User: One residue stands out on this face of dihydroneopterin aldolase: a helix glutamate that a nanobody loop holds through both side chain and backbone. Here are the two chains, each numbered sequentially from its first residue.
Target: MAQVSIQIQALKIVASIGVWARERTTPQPIEIDITAWLNAAPQHDKLEETASYDDIAKAAQMVADRRHHDLIETLAVDICKEVVAMGAVESAEVRVTKIPQTVNAEALTATAKL
Starting nanobody: QVQLVESGGGLAQAGGSLRLSCAASGRTFSSYAIAWFRQPPGKEREFVAAGRGSGDRWYYADSVKGRFTISRDNAKNTVYLQMNSLKPEDTAVYYCAAKRFNSFTLAELYDYWGQGTQVTVSS

Predicted complex (target, then binder):
């Protein structure tokens, strides 16, 4: 039995995220990686058999837009929950990456799996 | 295009049960994900339960897990919400919503909506 996944790599969005006061008023760029494992491999080459990547991207954007998130961990979990709620998805992995404010590193990444 | 009509609302006592129906008209009901949302008095609309047309999986809000069961009869173009162990907190207008293929917990992503049916649970 084939196991099939769909991955969106480096979805670029601008989000209200972070614990600093400036971050609550100034949206910042983040990147989101999303992998969705399907319940079953498509048998008839039809959109109804899969999780549309357009829908996955819309869900991620909407979750980010609905409110400010203090933690990228929380945003990753919330997006992951929407992806697994899509019906065609058995499990998902979501990574959210931002540029850190205080740590001398190139990126800060949080990963959620469901 | 699909039109949705909810029915089965009414008055129930705490601890009781109601079964809501969402009847769909239009073509190809089986390709639609169906969701239930509710709007309690003075509060924002909130997610209750959803699933896609294949009927593989049903996703429930934590507040209703174990008490509410969604089911689907594609031959009758109808989705049901069986509500057991009702609480006064379940008082709300209940809406069904539809979108092709995938379900979501976010109301904004649904294209078609019923007009709602009132559920009132008295203590």
């Amino acid at each position: 039995m084939a196991q099939v996944s769909i991955q969106i790599q480096a979805l670029k969005i601008v989000a209200s995220i972070g614990v600093w006061a400036r971050e609550r008023t100034t949206p910042q760029p983040i990147e989101i990686d999303i992998t969705a494992w399907l319940n079953a491999a498509p048998q008839h080459d039809k959109l109804e058999e899969t999780a549309s990547y357009d829908d996955i991207a819309k869900a991620a954007q909407m979750v980010a837009d609905r409110r400010h998130h203090d933690l990228i961990e929380t945003l990753a979990v919330d997006i992951c929950k929407e992806v697994v709620a899509m019906g065609a998805v058995e499990s998902a992995e979501v990574r959210v990456t931002k540029i850190p404010q205080t740590v001398n590193a190139e990126a800060l990444t949080a990963t959620a799996k469901l | 295009q699909v039109q949705l009509v909810e029915s089965g609302g009414g008055l129930a006592q705490a601890g009781g049960s109601l079964r809501l129906s969402c009847a769909a008209s239009g073509r190809t009901f089986s390709s639609y994900a169906i969701a239930w949302f509710r709007q309690p008095p003075g509060k924002e609309r909130e997610f209750v339960a959803a699933g896609r047309g294949s009927g593989d999986r049903w996703y429930y809000a934590d507040s209703v897990k174990g008490r509410f069961t969604i089911s689907r009869d594609n031959a009758k173009n109808t989705v049901y919400l069986q509500m057991n162990s009702l609480k006064p907190e379940d008082t709300a207008v209940y809406y069904c919503a539809a979108k092709r293929f995938n379900s979501f917990t976010l109301a904004e992503l649904y294209d078609y909506w019923g007009q709602g049916t009132q559920v009132t649970v008295s203590s």
Which glutamate is it, and what surrounds it?

Model: It is the target's Glu82, held by the binder's Thr105 in CDR3. Nearby in CDR3, the binder's Leu106 touches the target's Arg66 and Glu82, Lys99 forms a salt bridge with Asp55, and Phe101 lies against Leu47 and Glu48. From CDR2, the binder's Arg52 and Arg57 reach the target's Glu48, Asn39 and Glu90. The structures and the outcomes discussed here are all computed; no affinity has been measured. The starting nanobody is the first running best, and each substitution is judged against the running best of its moment.

User: Begin with S103H, in the middle of CDR3. What does it do?

Model: This substitution is predicted to weaken binding, so the start remains the running best. The binder's Ser103 hydrogen-bonds through its side chain to the backbone of the target's Ala85. The model finds no dependable placement for His103. A likely reason is size: histidine is much bulkier than serine, and the unchanged neighbors may leave it little room.

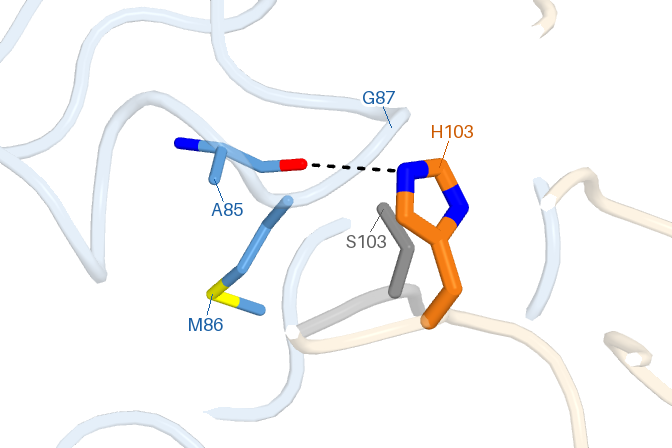
S103H beside the target's Ala85, Met86 and Gly87, with the old side chain gray, the new one orange and the target's residues blue. Each close-up shows one of several predicted models, with close polar atoms joined by dashes; the text goes by what most predictions agree on, which may be fewer bonds.

User: Next, F101R, also in CDR3. How does arginine compare with phenylalanine there?

Model: The model makes the arginine variant less likely to bind, and the start is kept. The binder's Phe101 rests against the target's Leu47 and Glu48, while Arg101 has no reliably predicted position. Arginine's charge might seem suited to Glu48, but it gives up the aromatic, nonpolar surface that met Leu47, which may be what costs it.

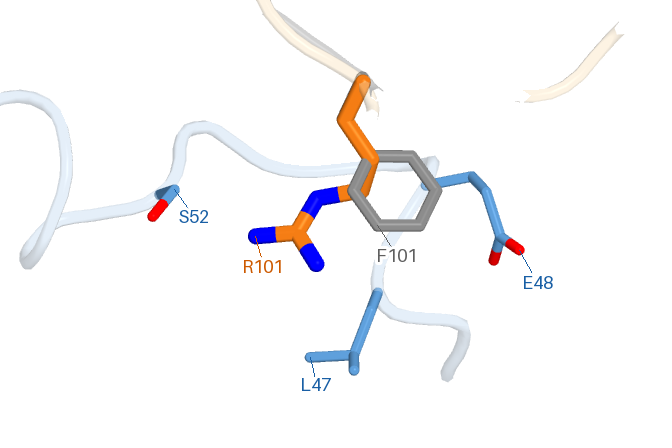
F101R beside the target's Leu47, Glu48 and Ser52.

User: The third round makes three substitutions at once: R57H in CDR2, with F104V and T105R in CDR3. Where does that lead?

Model: The trio is computed to be unfavorable, and the start still stands. Before the change, the binder's Arg57 bonds to the target's Asn39 and pairs with Glu90, Phe104 covers Asp55, Ala59 and Met86, and Thr105 holds Glu82. None of the three replacements is placed with confidence. The smaller valine probably covers less surface than phenylalanine, but the round can't say how much each substitution matters.

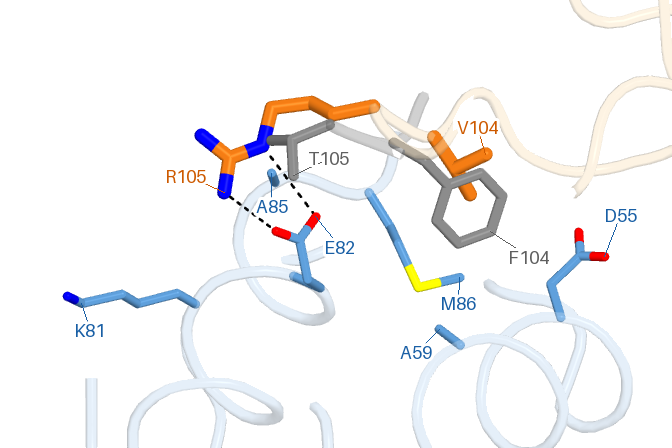
T105R and F104V beside the target's Asp55, Ala59, Lys81, Glu82, Ala85 and Met86.

User: Back to position 103, this time with S103V. What happens when the side chain is nonpolar?

Model: Predicted binding stays about the same, and the start is retained. Val103 only grazes the target's Ala85, Met86 and Gly87, and serine's hydrogen bond to the Ala85 backbone is gone. The binder's Asn102 also loses its bond to the target's Asp55. In exchange, the binder's Tyr59 gains a bond to the Ala85 backbone, which may offset some of the loss.

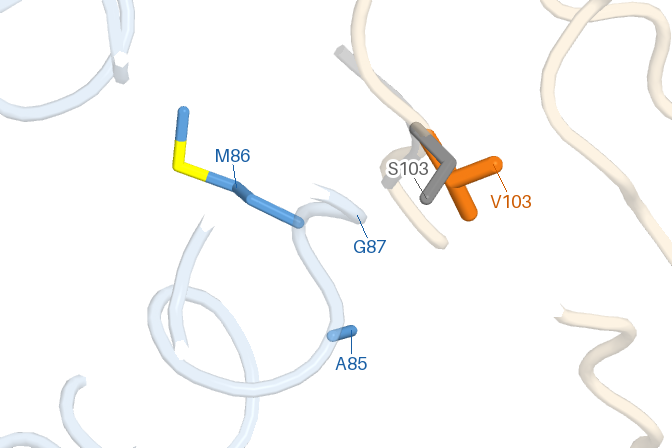
S103V beside the target's Ala85, Met86 and Gly87.

User: And S103D, which puts a negative charge at the same position?

Model: Here the model predicts a large loss of binding, so the start is kept again. Serine's bond to the target's Ala85 backbone is no longer seen, and Asp103 has no trustworthy placement. One plausible reason is that a full charge is costly to bury beside uncharged Ala85, Met86 and Gly87, a cost that serine and valine avoid.

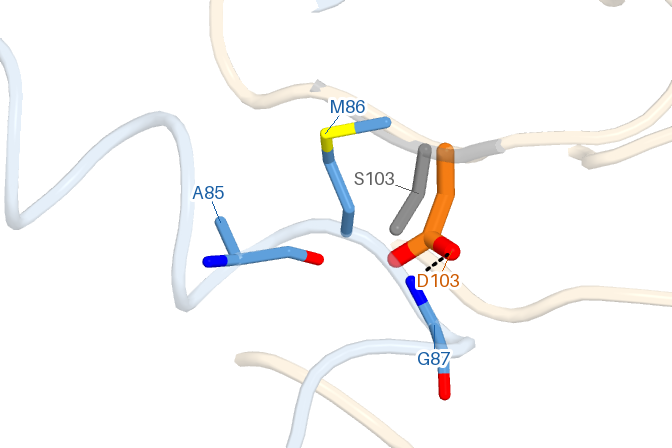
S103D beside the target's Ala85, Met86 and Gly87.

User: Now a CDR3 combination: K99R, N102D and S103H together. How does it fare?

Model: It is predicted to strengthen binding by a wide margin, and all three substitutions enter the running best. Arg99 keeps lysine's salt bridge with the target's Asp55. Asn102 had bonded to Asp55 and touched Met86; Asp102 instead bonds to the backbone of Gly87 and Ala88 while lying against Met86 and Gly87. His103 keeps serine's bond to the Ala85 backbone and adds contact with Met86. Elsewhere, the binder's Leu106 gains a backbone hydrogen bond to Glu82.

S103H alone was unfavorable in the starting design, so histidine seems to depend on its neighbors. Whether Arg99, Asp102 or both make the difference is not resolved.

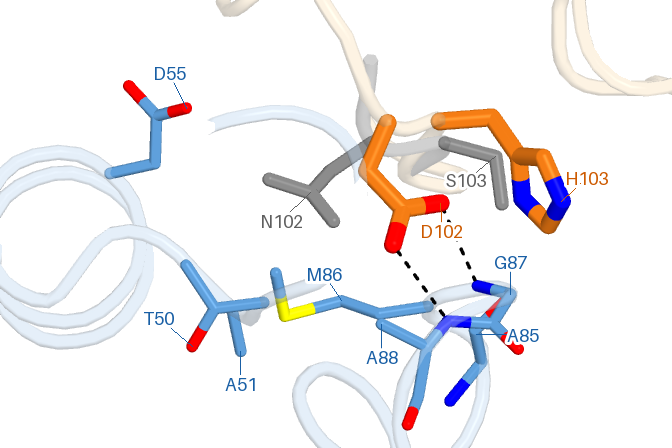
N102D and S103H beside the target's Thr50, Ala51, Asp55, Ala85, Met86, Gly87 and Ala88.

User: From that running best, what does R52A do in CDR2?

Model: R52A is computed to be strongly unfavorable, so Arg52 stays. In the running best, the binder's Arg52 hydrogen-bonds to the backbone of the target's Glu48 and lies along Gly87 and Ala88. Ala52 is not confidently placed. Its short, nonpolar side chain can neither make that bond nor span the same distance, which probably explains the drop.

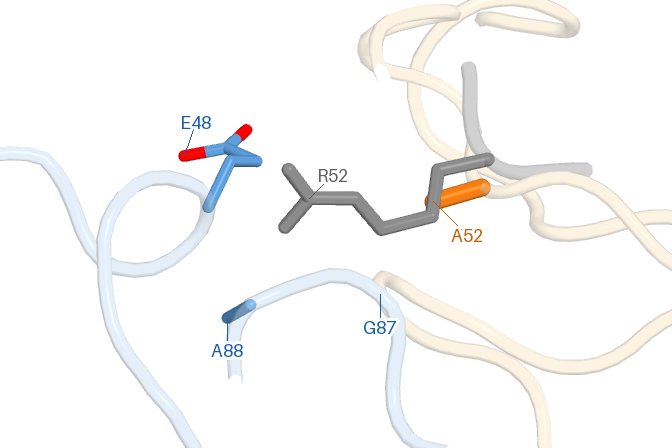
R52A beside the target's Glu48, Gly87 and Ala88.

User: Then T105I, at the residue that holds Glu82. Is the threonine needed?

Model: Apparently not: the isoleucine variant is more likely to bind, by the model, and it becomes the running best. Thr105 bonds to the target's Glu82 through both its side chain and its backbone. Ile105 gives up the side-chain bond, keeps the backbone one, and lies against Lys81, Glu82 and Ala85. The binder's Leu106 also gains contact with Val63. The larger nonpolar surface may outweigh the lost hydrogen bond.

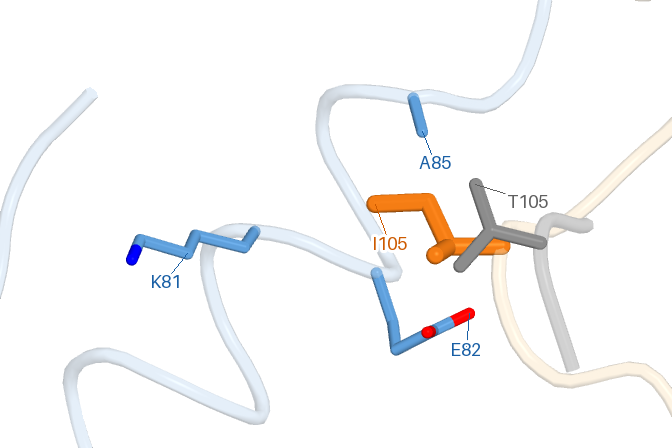
T105I beside the target's Lys81, Glu82 and Ala85.

User: What about reshuffling that stretch with R100T, I105L and L106I?

Model: Together they are predicted to weaken binding, and the running best is unchanged. Thr100 makes only the slight contact with the target's Asp55 that Arg100 made. Leu105 keeps all of Ile105's listed contacts. Ile106 still meets Met62, Arg66 and Glu82 but loses Val63, while the binder's Phe101 loses Glu48 and Asp102 loses its contact with Gly87. Leucine and isoleucine differ in shape, so the fit may suffer, but the contacts don't show which substitution is responsible.

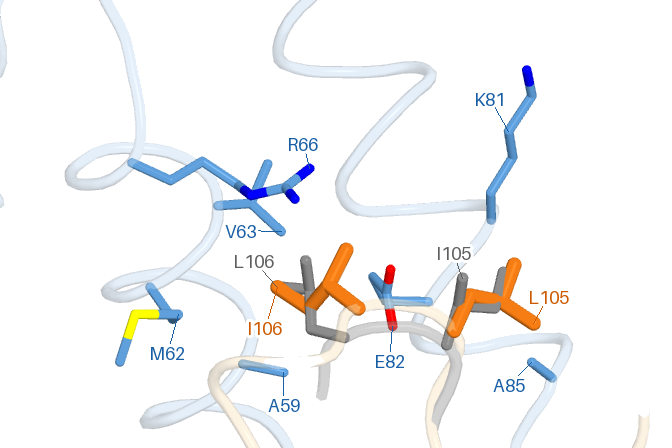
L106I and I105L beside the target's Ala59, Met62, Val63, Arg66, Lys81, Glu82 and Ala85.

User: Try position 106 by itself, with L106N.

Model: By the model, this variant is far less likely to bind, so Leu106 is kept. The binder's Leu106 touches the target's Met62, Val63, Arg66 and Glu82, and its backbone bonds to Glu82. No firm position is predicted for Asn106. A polar amide is a poor match for Met62 and Val63, which is the likeliest reason.

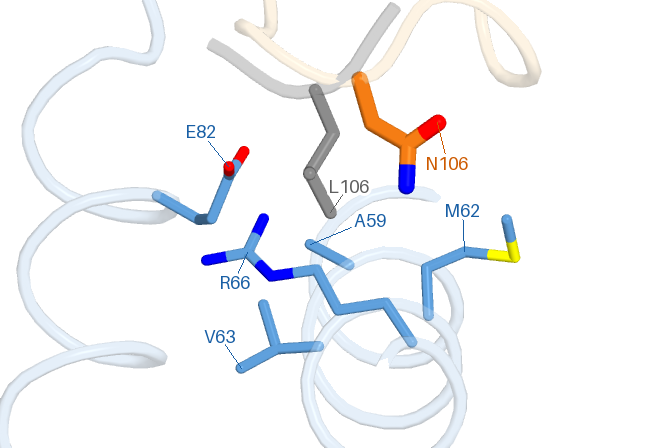
L106N beside the target's Ala59, Met62, Val63, Arg66 and Glu82.

User: The next round pairs two CDR2 substitutions, R52I and R57Q, with I105Y in CDR3. What is the result?

Model: A large predicted loss of binding, which leaves the running best in place. Arg52 had covered the target's Gly87 and Ala88, Arg57 had touched Asn39 and bonded to the backbone of Gly87 and Val89, and Ile105 had met Lys81, Glu82 and Ala85. None of the new side chains is placed reliably. R52A was damaging alone, so losing Arg52 may contribute here, but the effects of R57Q and I105Y can't be separated.

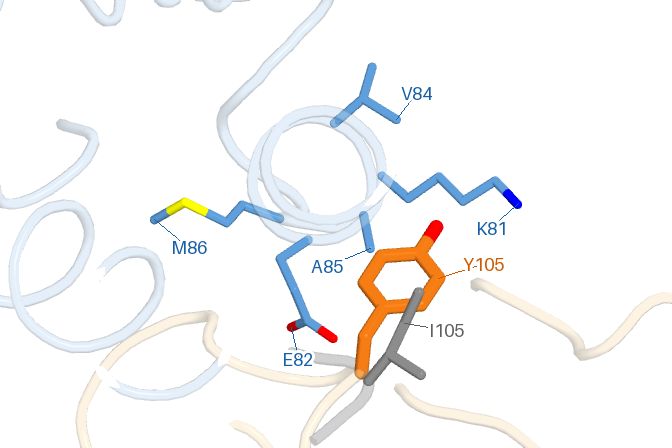
I105Y, laid onto the earlier design's pose, beside the target's Lys81, Glu82, Val84, Ala85 and Met86.

User: And Y59I in CDR2, with I105R and L106K in CDR3?

Model: This set is computed to be highly unfavorable, and nothing is carried forward. The binder's Tyr59 had rested on the target's Ala85, with Ile105 and Leu106 covering the helix residues around Glu82. All three replacements lack a confident position. Two positive charges now replace nonpolar side chains, a probable mismatch with Ala85, Met62 and Val63, though no single substitution can be blamed.

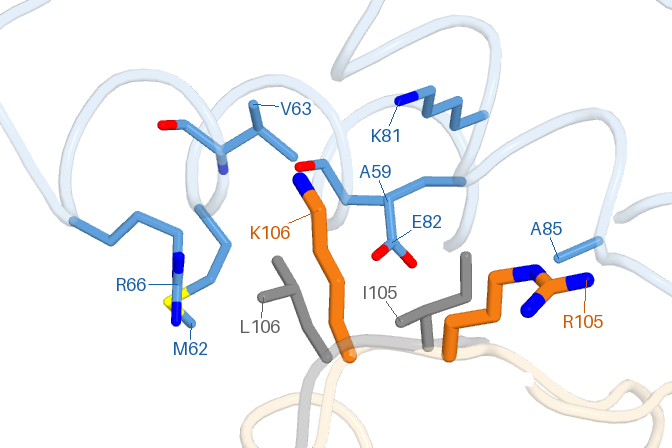
L106K and I105R, laid onto the earlier design's pose, beside the target's Ala59, Met62, Val63, Arg66, Lys81, Glu82 and Ala85.

User: How about R52Q and R57Y in CDR2, combined with H103Q in CDR3?

Model: The combination is less likely to bind, by the model, so the running best holds. Gln52 bonds to the backbone of the target's Gly87, and Gln103 keeps both of histidine's contacts, with Ala85 and Met86. Tyr57 touches Gly87 but loses arginine's bonds to the Gly87 and Val89 backbone. The binder's Asp102 also loses its bonds to Gly87 and Ala88 and ends up near the target's Asp55, where two negative charges should repel. The three effects remain entangled.

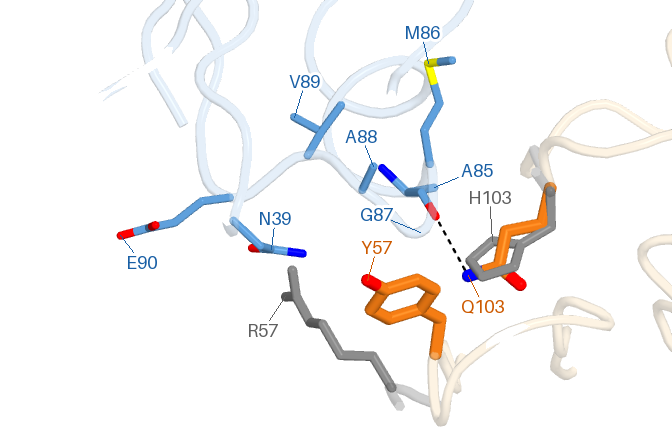
R57Y and H103Q beside the target's Asn39, Ala85, Met86, Gly87, Ala88, Val89 and Glu90.

User: Position 57 alone, then: R57K?

Model: It makes almost no difference to predicted binding, and Arg57 is retained. Arginine touches the target's Asn39 and bonds to the backbone of Gly87 and Val89. Lys57 bonds to the backbone of Val84, Met86 and Val89 and lies against Gly87. Both side chains are long and positively charged, which may be why they are interchangeable here.

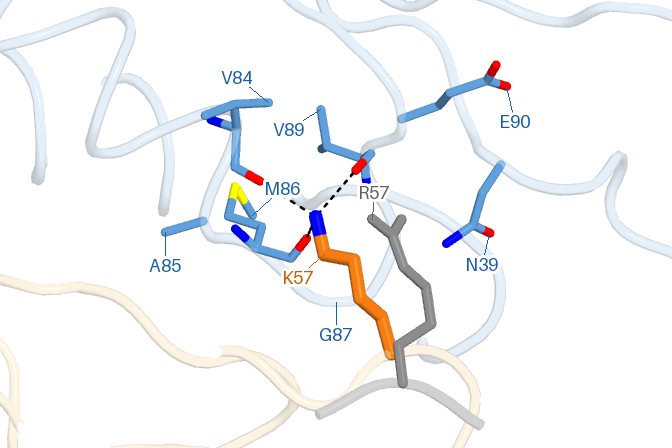
R57K beside the target's Asn39, Val84, Ala85, Met86, Gly87, Val89 and Glu90.

User: And its neighbor in CDR2, with D56G?

Model: D56G is computed to be favorable and joins the running best. Asp56 had no lasting contact with the target, and Gly56 only skims Gly87. The gains are next door: the binder's Ser54 now touches Glu48, and Arg57 bonds to the Val84 backbone and, backbone to backbone, to Gly87. Glycine's small size may let the loop settle closer, though the contacts don't prove it.

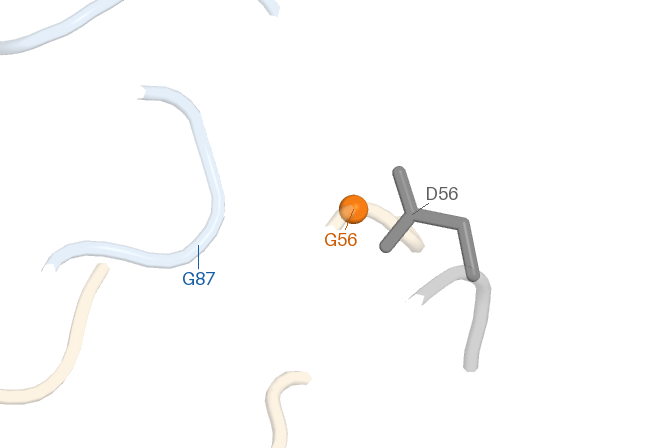
D56G beside the target's Gly87.

User: From there, what does R57Y do without other substitutions?

Model: It is predicted to weaken binding, so Arg57 remains. Arginine bonds to the backbone of the target's Val84, Gly87 and Val89. Tyr57 replaces those bonds with contact against Asn39 and Gly87. The binder's Phe101 also loses Leu47, and Asp102 loses its bond to Ala88. Tyrosine lacks the positive charge shared by arginine and lysine, a likely reason it does worse.

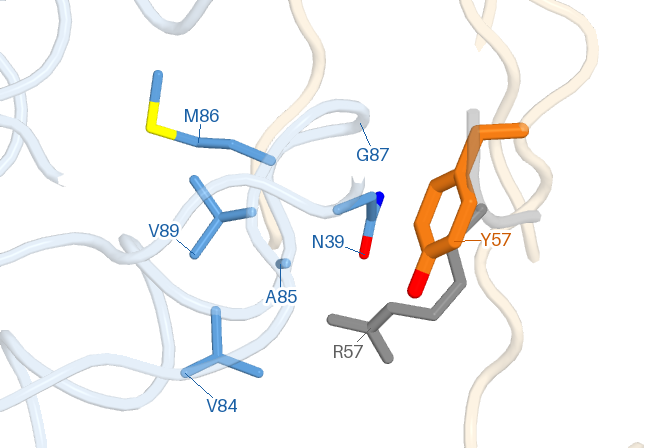
R57Y beside the target's Asn39, Val84, Ala85, Met86, Gly87 and Val89.

User: Which design stands at the end?

Model: The running best with K99R, N102D, S103H, T105I and D56G, predicted to be far better than the start.
Final nanobody: QVQLVESGGGLAQAGGSLRLSCAASGRTFSSYAIAWFRQPPGKEREFVAAGRGSGGRWYYADSVKGRFTISRDNAKNTVYLQMNSLKPEDTAVYYCAARRFDHFILAELYDYWGQGTQVTVSS

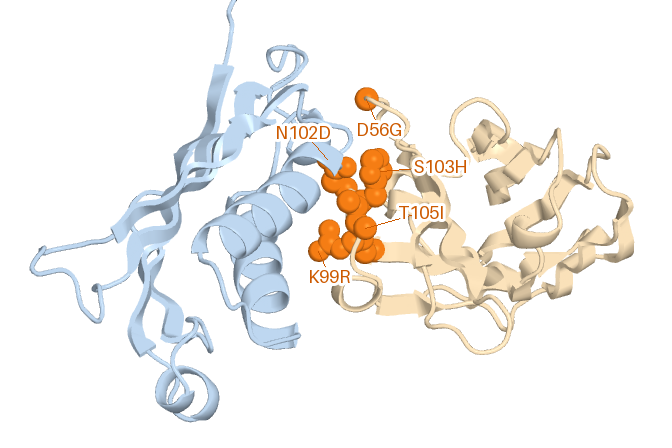
The whole final complex, with the target pale blue, the binder pale orange, and the side chains that differ from the start shown as orange spheres.

User: So what does this target want from a binder?

Model: The predictions favor nonpolar side chains against the helices around the target's Glu82. At binder position 106 they favor leucine, and asparagine alone is very unfavorable. At 105, isoleucine improves on threonine; arginine, tyrosine and leucine appear only in losing combinations, so their own effects are uncertain. At 101, phenylalanine is preferred to arginine.

Around the target's loop from Met86 to Val89, the predictions favor side chains that can bond to exposed backbone. Position 52 calls for a long, polar one: arginine is favored, and alanine is very costly. Position 57 accepts arginine or lysine, but not tyrosine. Glycine at 56 helps, perhaps by easing the loop's approach.

Position 103 depends on its surroundings. Serine and valine are about equal in the starting design, aspartate is strongly disfavored, and histidine succeeds only alongside Arg99 and Asp102. Those two meet the target's Asp55 and the Gly87–Ala88 backbone, but their separate contributions are unknown.

What to avoid, by these predictions, is a polar side chain at 106, a negative charge at 103, a shortened side chain at 52, and the loss of positive charge at 57.